Side-chain substitutions in a minibinder against a nucleotidyltransferase domain

The target was a polymerase beta nucleotidyltransferase domain-containing protein from the Parcubacteria group.

Target sequence: MGKQEIKEKVREAIENSSFKNDIQKVSLFGSHLHETAKEDSDVDILVEFTPESHVGLLKYVEIQYTIEDHIQKKVDLLTPEGLSKFFRDKVINEAELIYER

Starting sequence of the 65-residue binder: HLSPEERKFIDDMAQIIVDMVKKLLGDKASSPELQDLLRQLKKMNRKGLYSVKRAVKRMAEYAAQ

Modelled complex:
């Protein structure tokens, strides 16, 4: 599955979901962005939630699982706040937009 | 209804996950919040627990970059 197909399927998962209104922005980073992913590589996704949303751990995992189920690949769902400061700056500079509210 | 063996597995896994979250968050996680998380995890099935455990493990890995 190539980068553009991954981005399209992730966007579909979000748009068809019950949680799209919690999401401000979703971007692709990591090996699938750079097209160096192996067959079993996880899809790395950066998510930003809206300020009014209240996404706890269990809802967060539900969101990740819903995306995984739709695209049939394992997903690493990360927030900017969950990244170390140095790695976060790198990811934000490189990430490509998938979905924005 | 769960067998005694499956109830023990669920409860043990739920505690493992709470311990991982406590380690990840340190003093940012209050005891009432951790107890509430434990209660919710004990209601999950195996698939859900594995998904949560994986997510917490990856969060810890990315936080350590």
């Amino acid at each position: 599955m190539g980068k553009q197909e991954i981005k399209e399927k992730v966007r579909e998962a979000i748009e068809n979901s019950s949680f799209k209104n919690d999401i401000q922005k979703v971007s692709l980073f990591g090996s699938h962005l750079h097209e160096t992913a192996k067959e079993d590589s996880d899809v790395d996704i950066l998510v930003e939630f809206t300020p009014e949303s209240h996404v706890g751990l269990l809802k967060y995992v539900e969101i990740q699982y819903t995306i995984e189920d739709h695209i049939q690949k394992k997903v690493d769902l990360l927030t900017p706040e969950g990244l170390s400061k140095f790695f976060r700056d790198k990811v934000i500079n490189e990430a490509e937009l998938i979905y924005e509210r | 209804h769960l067998s005694p063996e499956e109830r023990k597995f669920i409860d043990d896994m739920a505690q493992i996950i709470v311990d991982m979250v406590k380690k990840l968050l340190g003093d940012k996680a209050s005891s009432p919040e951790l107890q509430d998380l434990l209660r919710q995890l004990k209601k999950m099935n195996r698939k859900g627990l594995y998904s949560v455990k994986r997510a917490v493990k990856r969060m810890a890995e990315y936080a350590a970059q």

All structures and binding outcomes described here were predicted by computation, and none was measured.

The starting binder served as the working design, the standard of comparison until a variant surpassed it. With Tyr62Asn in place, predicted binding fell. Tyr62, on the binder's third helix, had rested against target Phe29, Asp76, Leu78, Leu83 and Phe87, with a hydrogen bond to Asp44 and a main-chain one to Ser84. The variant could not be placed reliably, probably because asparagine is too small and polar for this largely hydrophobic site.

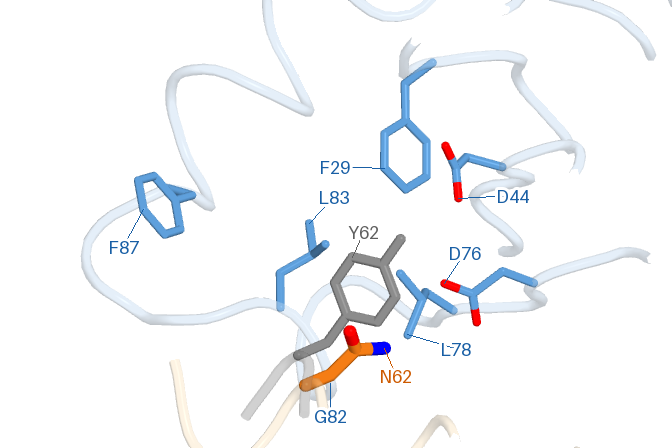
Tyr62Asn, with the old side chain in gray, the new one in orange and target residues, including Phe29, Asp44 and Phe87, in blue. Here and below, any dashes link polar atoms that lie close in one sampled model; the text follows the consensus of the predictions, so the two can differ.

When Lys47Phe was applied to the binder, predicted binding went down. This third-helix lysine had lain against target Tyr65 and hydrogen-bonded to it. Phenylalanine cannot form that bond, a possible cause, although the modelled complex was too uncertain to confirm it.

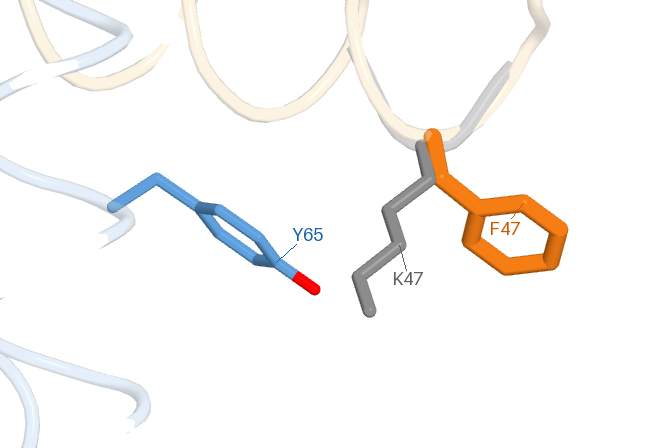
Lys47Phe beside target Tyr65, overlaid on the earlier pose.

Val21Lys/Leu41Pro/Tyr62Leu was, on my reading of the prediction, a loss for binding. Binder Val21 and Leu41 had only grazed target Leu57 and Leu58, respectively, and the variant had no dependable placement. Loss of the tyrosine ring, a proline within the second helix and a charge near nonpolar residues could each have contributed.

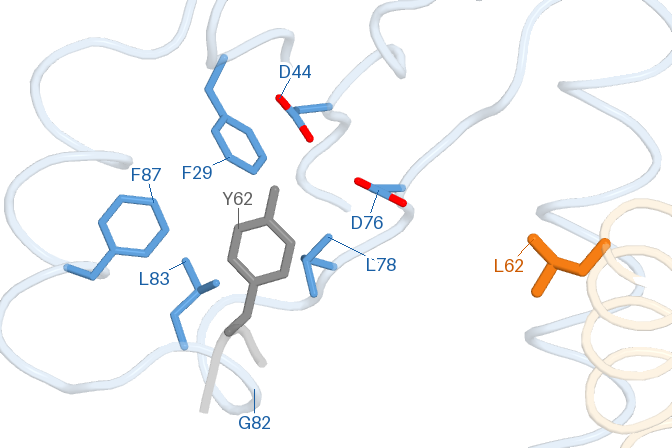
Tyr62Leu on the earlier pose, near target Phe29, Leu78 and Phe87.

With Gln40Tyr in the second helix, computed binding fell. The glutamine had leaned on target Leu58. A rigid ring may fit there less easily, but no trustworthy structure emerged to explain the result.

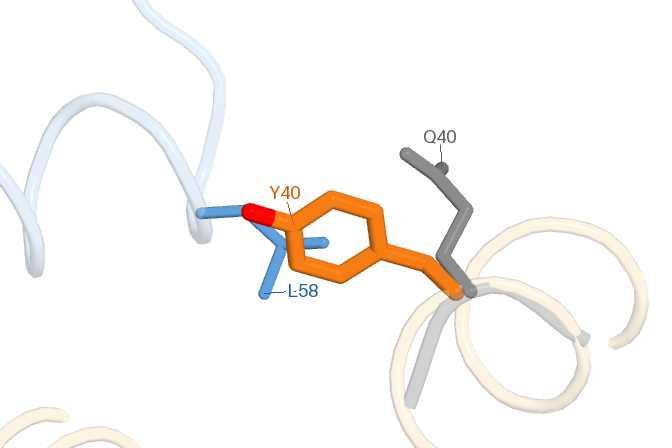
Gln40Tyr beside target Leu58, overlaid on the earlier pose.

When Ser51Arg was applied, predicted binding went up sharply, and the variant became the working design. The third-helix serine had only brushed target Val61, Gln64 and Tyr65. Arginine, longer and positively charged, lay along Tyr65 and reached target Asp69 to form a salt bridge, which probably explained the gain. Elsewhere, binder Arg58 acquired a salt bridge to target Asp42, while binder Lys47 gave up its contacts with target Tyr65.

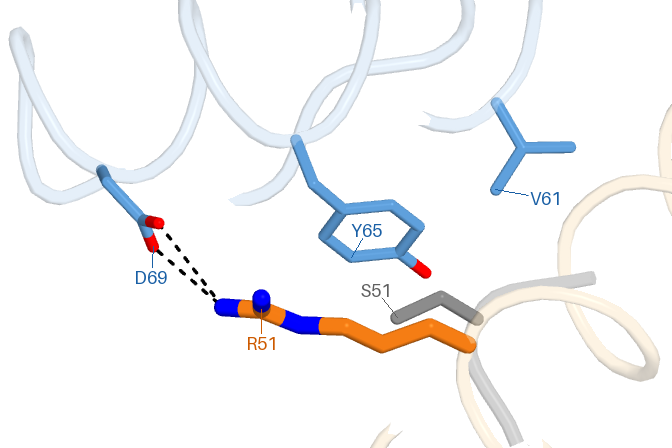
Ser51Arg with target Val61, Tyr65 and Asp69.

As I read the prediction, Arg51Leu/Arg54Phe/Arg58Ala was a large loss for binding. Binder Arg51 had paired with target Asp69, and binder Arg54 and Arg58 each with target Asp42 and Asp76. No reliable complex was obtained. Stripping the positive charges that faced this acidic surface was the likely cause, though the step did not separate their contributions.

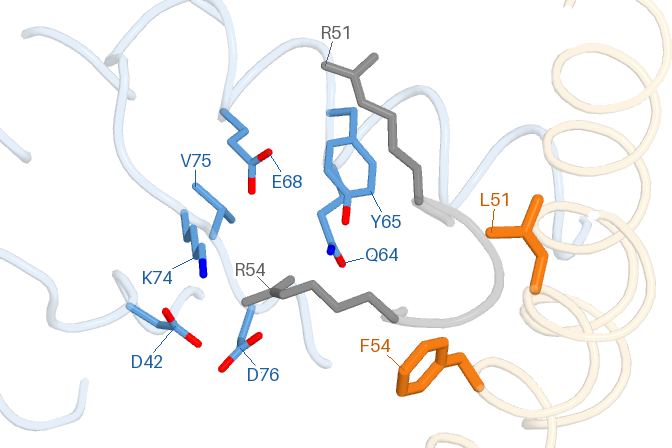
Arg54Phe and Arg51Leu on the earlier pose, near target Asp42, Tyr65 and Asp76.

With His1Asn/Glu33Tyr/Gln35Lys in place, predicted binding rose, and all three mutations were carried into the working design. Binder positions 1 and 35 had no persistent contact with the target before or after, while position 33, on the second helix, gained only a glancing one with target Leu57. The contacts therefore explained little. A more positive net charge may have suited the acidic site, but no single mutation could be credited.

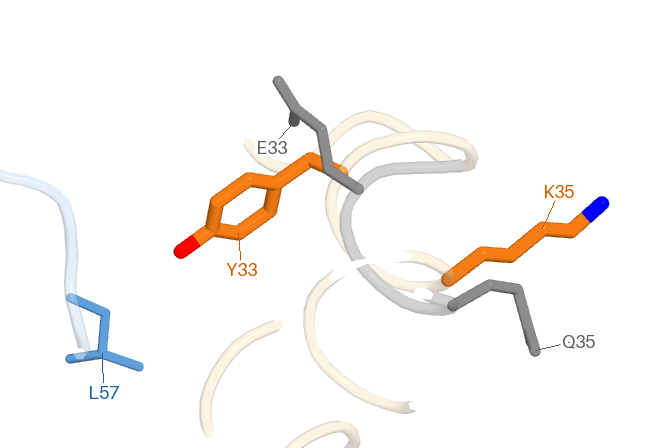
Glu33Tyr and Gln35Lys with target Leu57.

When Val52Phe was introduced, modelled binding went down steeply. The third-helix valine had fitted against target Leu58 and Val61. Phenylalanine is also hydrophobic but much larger, so crowding plausibly explained why the binder no longer took up a well-defined position.

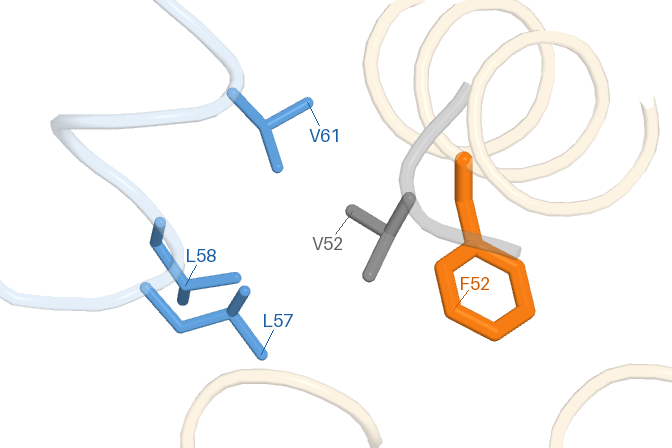
Val52Phe on the earlier pose, near target Leu57, Leu58 and Val61.

Gln40Ala/Arg51Gln/Arg54Leu amounted to a large loss in predicted binding. Binder Gln40 had touched target Leu58, and the two arginines had supplied salt bridges, with Arg54 also hydrogen-bonding to the backbone of target Val75. The new arrangement was uncertain, but neither glutamine nor leucine carries a charge to pair with aspartate, and alanine offers less surface for packing.

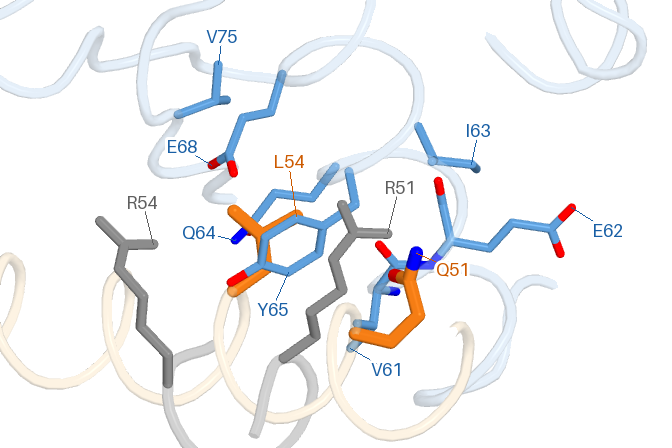
Arg54Leu and Arg51Gln on the earlier pose, near target Tyr65, Glu68 and Val75.

With Glu5Ala in place, predicted binding stayed about level, and the working design was kept. Neither residue at this first-helix position made lasting contact with the target, consistent with a site outside the interface.

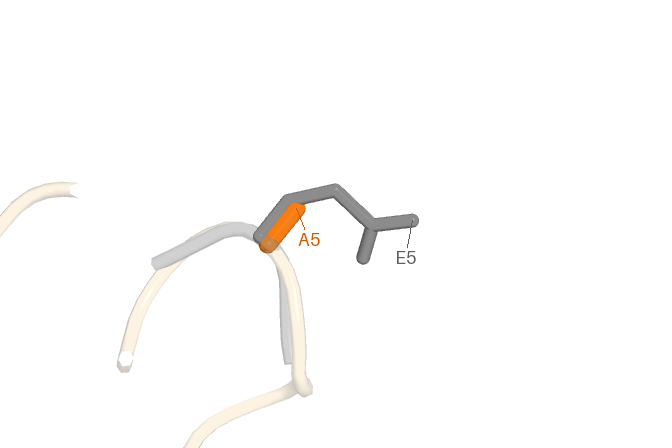
Glu5Ala, with no target residue near enough to be drawn.

When Tyr62Arg was applied, computed binding went down. The arginine formed a salt bridge with target Asp76 and still touched Leu78, but lacked the tyrosine's contacts with Phe29, Leu83, Phe87 and Asp44. Binder Arg54 also lost its bonds to target Val75 and Asp76, and binder Ala63 its main-chain bond to target Gly82. An added ion pair apparently could not replace an aromatic ring here.

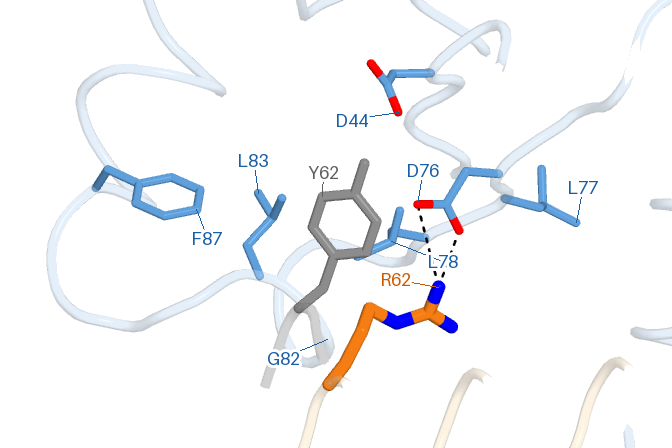
Tyr62Arg with target Asp44, Asp76, Leu78 and Phe87.

I read Arg51Phe as a large predicted loss for binding. The arginine had lain along target Tyr65, shared a backbone hydrogen bond with it and paired with target Asp69. A phenyl ring could in principle pack against tyrosine, yet no credible complex resulted. This single mutation suggested that the position depended on arginine's charge and flexible reach more than on bulk.

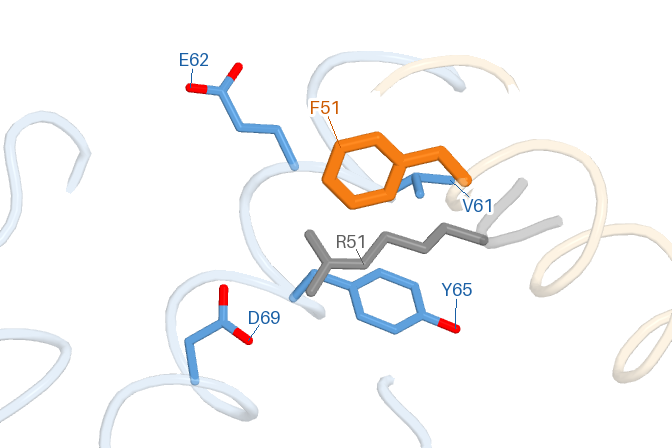
Arg51Phe on the earlier pose, near target Val61, Tyr65 and Asp69.

With Glu5Ala/Arg51Ala/Arg54Leu in place, predicted binding fell sharply, and the binder's position was unresolved. Since Glu5Ala alone had been neutral, the loss probably came from removing the two arginines, which between them had engaged target Asp42, Asp69 and Asp76.

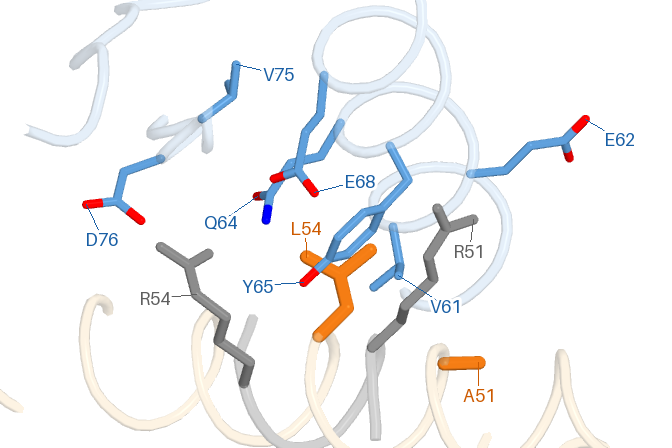
Arg54Leu and Arg51Ala on the earlier pose, near target Tyr65, Val75 and Asp76.

When Arg51Gln/Ala55Ile/Val56Tyr was applied, expected binding went down by a wide margin. On the third helix, Ala55 had sat against target Val61, and Val56 against target Leu57. Larger side chains there may have held the helices apart, while glutamine forfeited the salt bridge to target Asp69. The model was too uncertain to distinguish these effects.

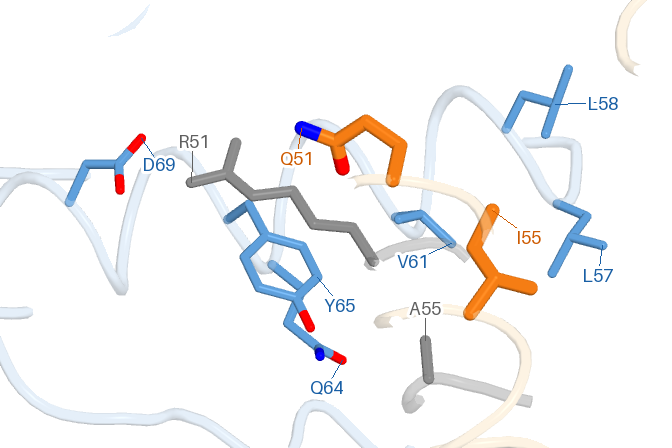
Arg51Gln and Ala55Ile on the earlier pose, near target Val61, Tyr65 and Asp69.

Leu37His was, in my assessment, a large loss for modelled binding. From the second helix, Leu37 had nestled against target Leu57 and Leu58. The variant found no convincing placement, presumably because a polar imidazole is a poor partner for these aliphatic side chains.

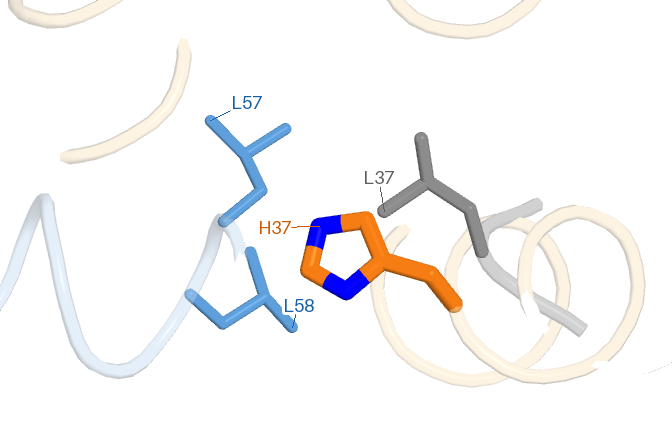
Leu37His beside target Leu57 and Leu58, overlaid on the earlier pose.

With Arg54Met/Ala55Ser/Ala63Glu in place, predicted binding fell steeply. Binder Met54 merely grazed target Tyr65, where arginine had bonded to Asp42, Asp76 and the Val75 backbone. Ser55 kept the contact with target Val61 and added a hydrogen bond to Gln64, but Glu63 lost the main-chain bond to target Gly82. Binder Tyr62 parted from target Phe29 and Asp44, and binder Arg58 lost its packing against target Asp76 and lay near the like-charged Lys74. The serine's new bond seemed insufficient to offset this wider loosening.

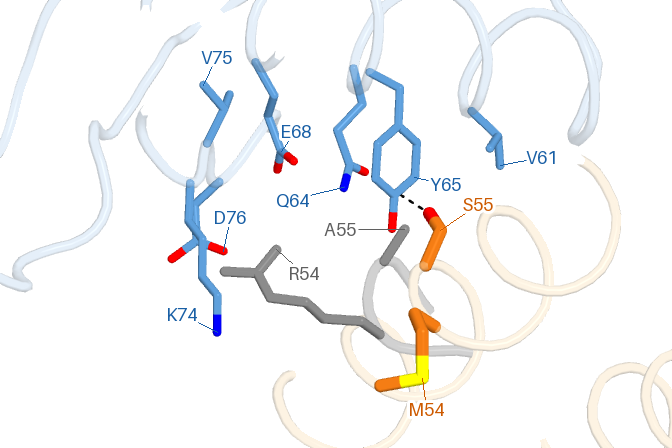
Arg54Met and Ala55Ser with target Val61, Gln64, Tyr65 and Asp76.

When Arg58Asn/Met59Leu/Ala63Gly was applied, computed binding went down greatly. Binder Asn58 offered a hydrogen bond to target Asp76 in place of salt bridges to Asp42 and Asp76. Leu59 retained target Tyr60 but no longer reached Leu57, and Gly63 preserved the main-chain bond to target Gly82. Binder Tyr62 also lost target Phe29 and Phe87. New contacts from binder Met44 and Arg54, to target Leu58 and Glu68 respectively, apparently did not make up for the shortened side chains.

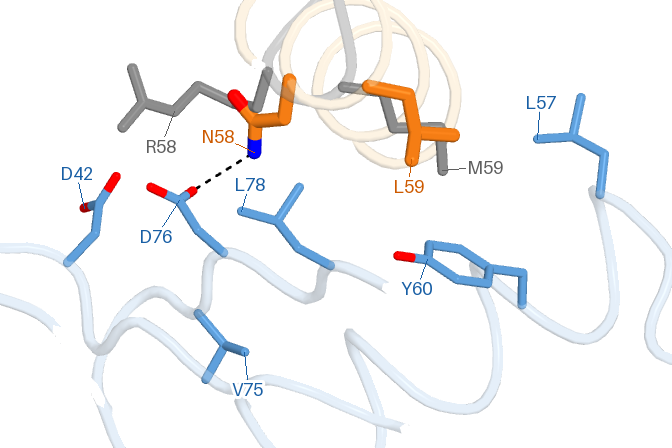
Met59Leu and Arg58Asn with target Asp42, Leu57, Tyr60 and Asp76.

I judged Glu5Ala/Pro32Glu/Lys57Arg to be of little consequence for predicted binding, and it was not carried forward. None of these binder positions, one on each helix, engaged the target consistently before or after mutation.

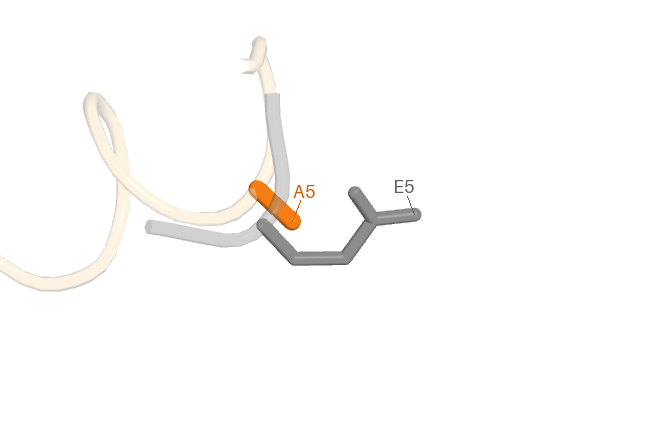
Glu5Ala, shown without target residues because none lay close by.

With Tyr33His/Gln40Tyr/Val56Leu in place, predicted binding fell sharply. Binder Tyr33 had skimmed target Leu57 and Val56 had pressed against it, while binder Gln40 had met target Leu58. The variant could not be positioned with confidence, perhaps because the fit around these leucines was disturbed. Gln40Tyr alone had been unfavorable in the starting binder, but its share here was unknown.

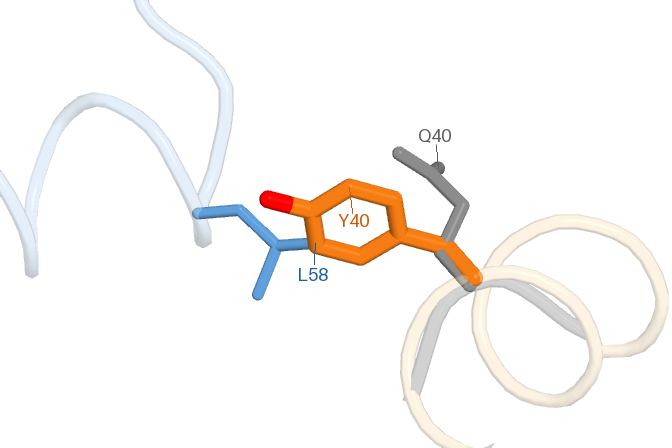
Gln40Tyr superimposed on the earlier pose, next to target Leu58.

The best design overall carried His1Asn/Glu33Tyr/Gln35Lys/Ser51Arg. It was predicted to bind far better than the starting binder, and its interface was modelled with confidence.

Final sequence: NLSPEERKFIDDMAQIIVDMVKKLLGDKASSPYLKDLLRQLKKMNRKGLYRVKRAVKRMAEYAAQ

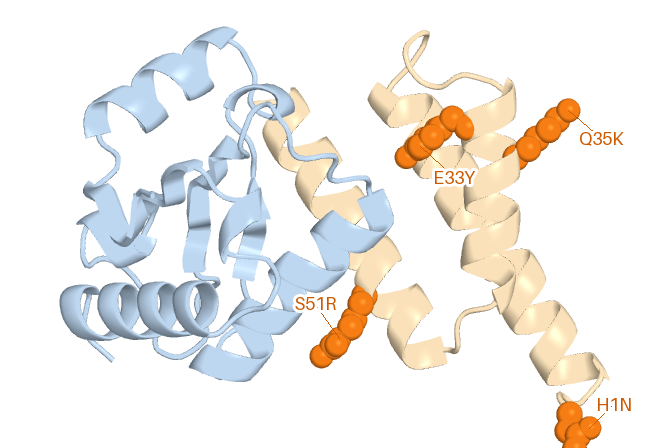
The final complex, with the target in pale blue, the binder in pale orange and side chains differing from the start as orange spheres.

Taken together, the predictions favored a binder whose third helix presented arginines to the target's acidic residues: Arg51 along target Tyr65 to Asp69, and Arg54 and Arg58 to target Asp42 and Asp76. The evidence was firmest for position 51, since the other two were changed only in combination. At binder position 62 they favored tyrosine, with its ring among target Phe29, Leu78, Leu83 and Phe87 and a hydrogen bond to Asp44.

Against the hydrophobic patch of target Leu57, Leu58, Tyr60 and Val61, the predictions favored closely fitting nonpolar side chains, namely binder Leu37, Val52, Ala55, Val56 and Met59, with Gln40 alongside. They disfavored aromatic bulk at binder positions 40 and 52, histidine at 37, replacement of Tyr62 and every variant that neutralized an interface arginine, whereas the changes tried at binder positions 5, 32 and 57 made little difference.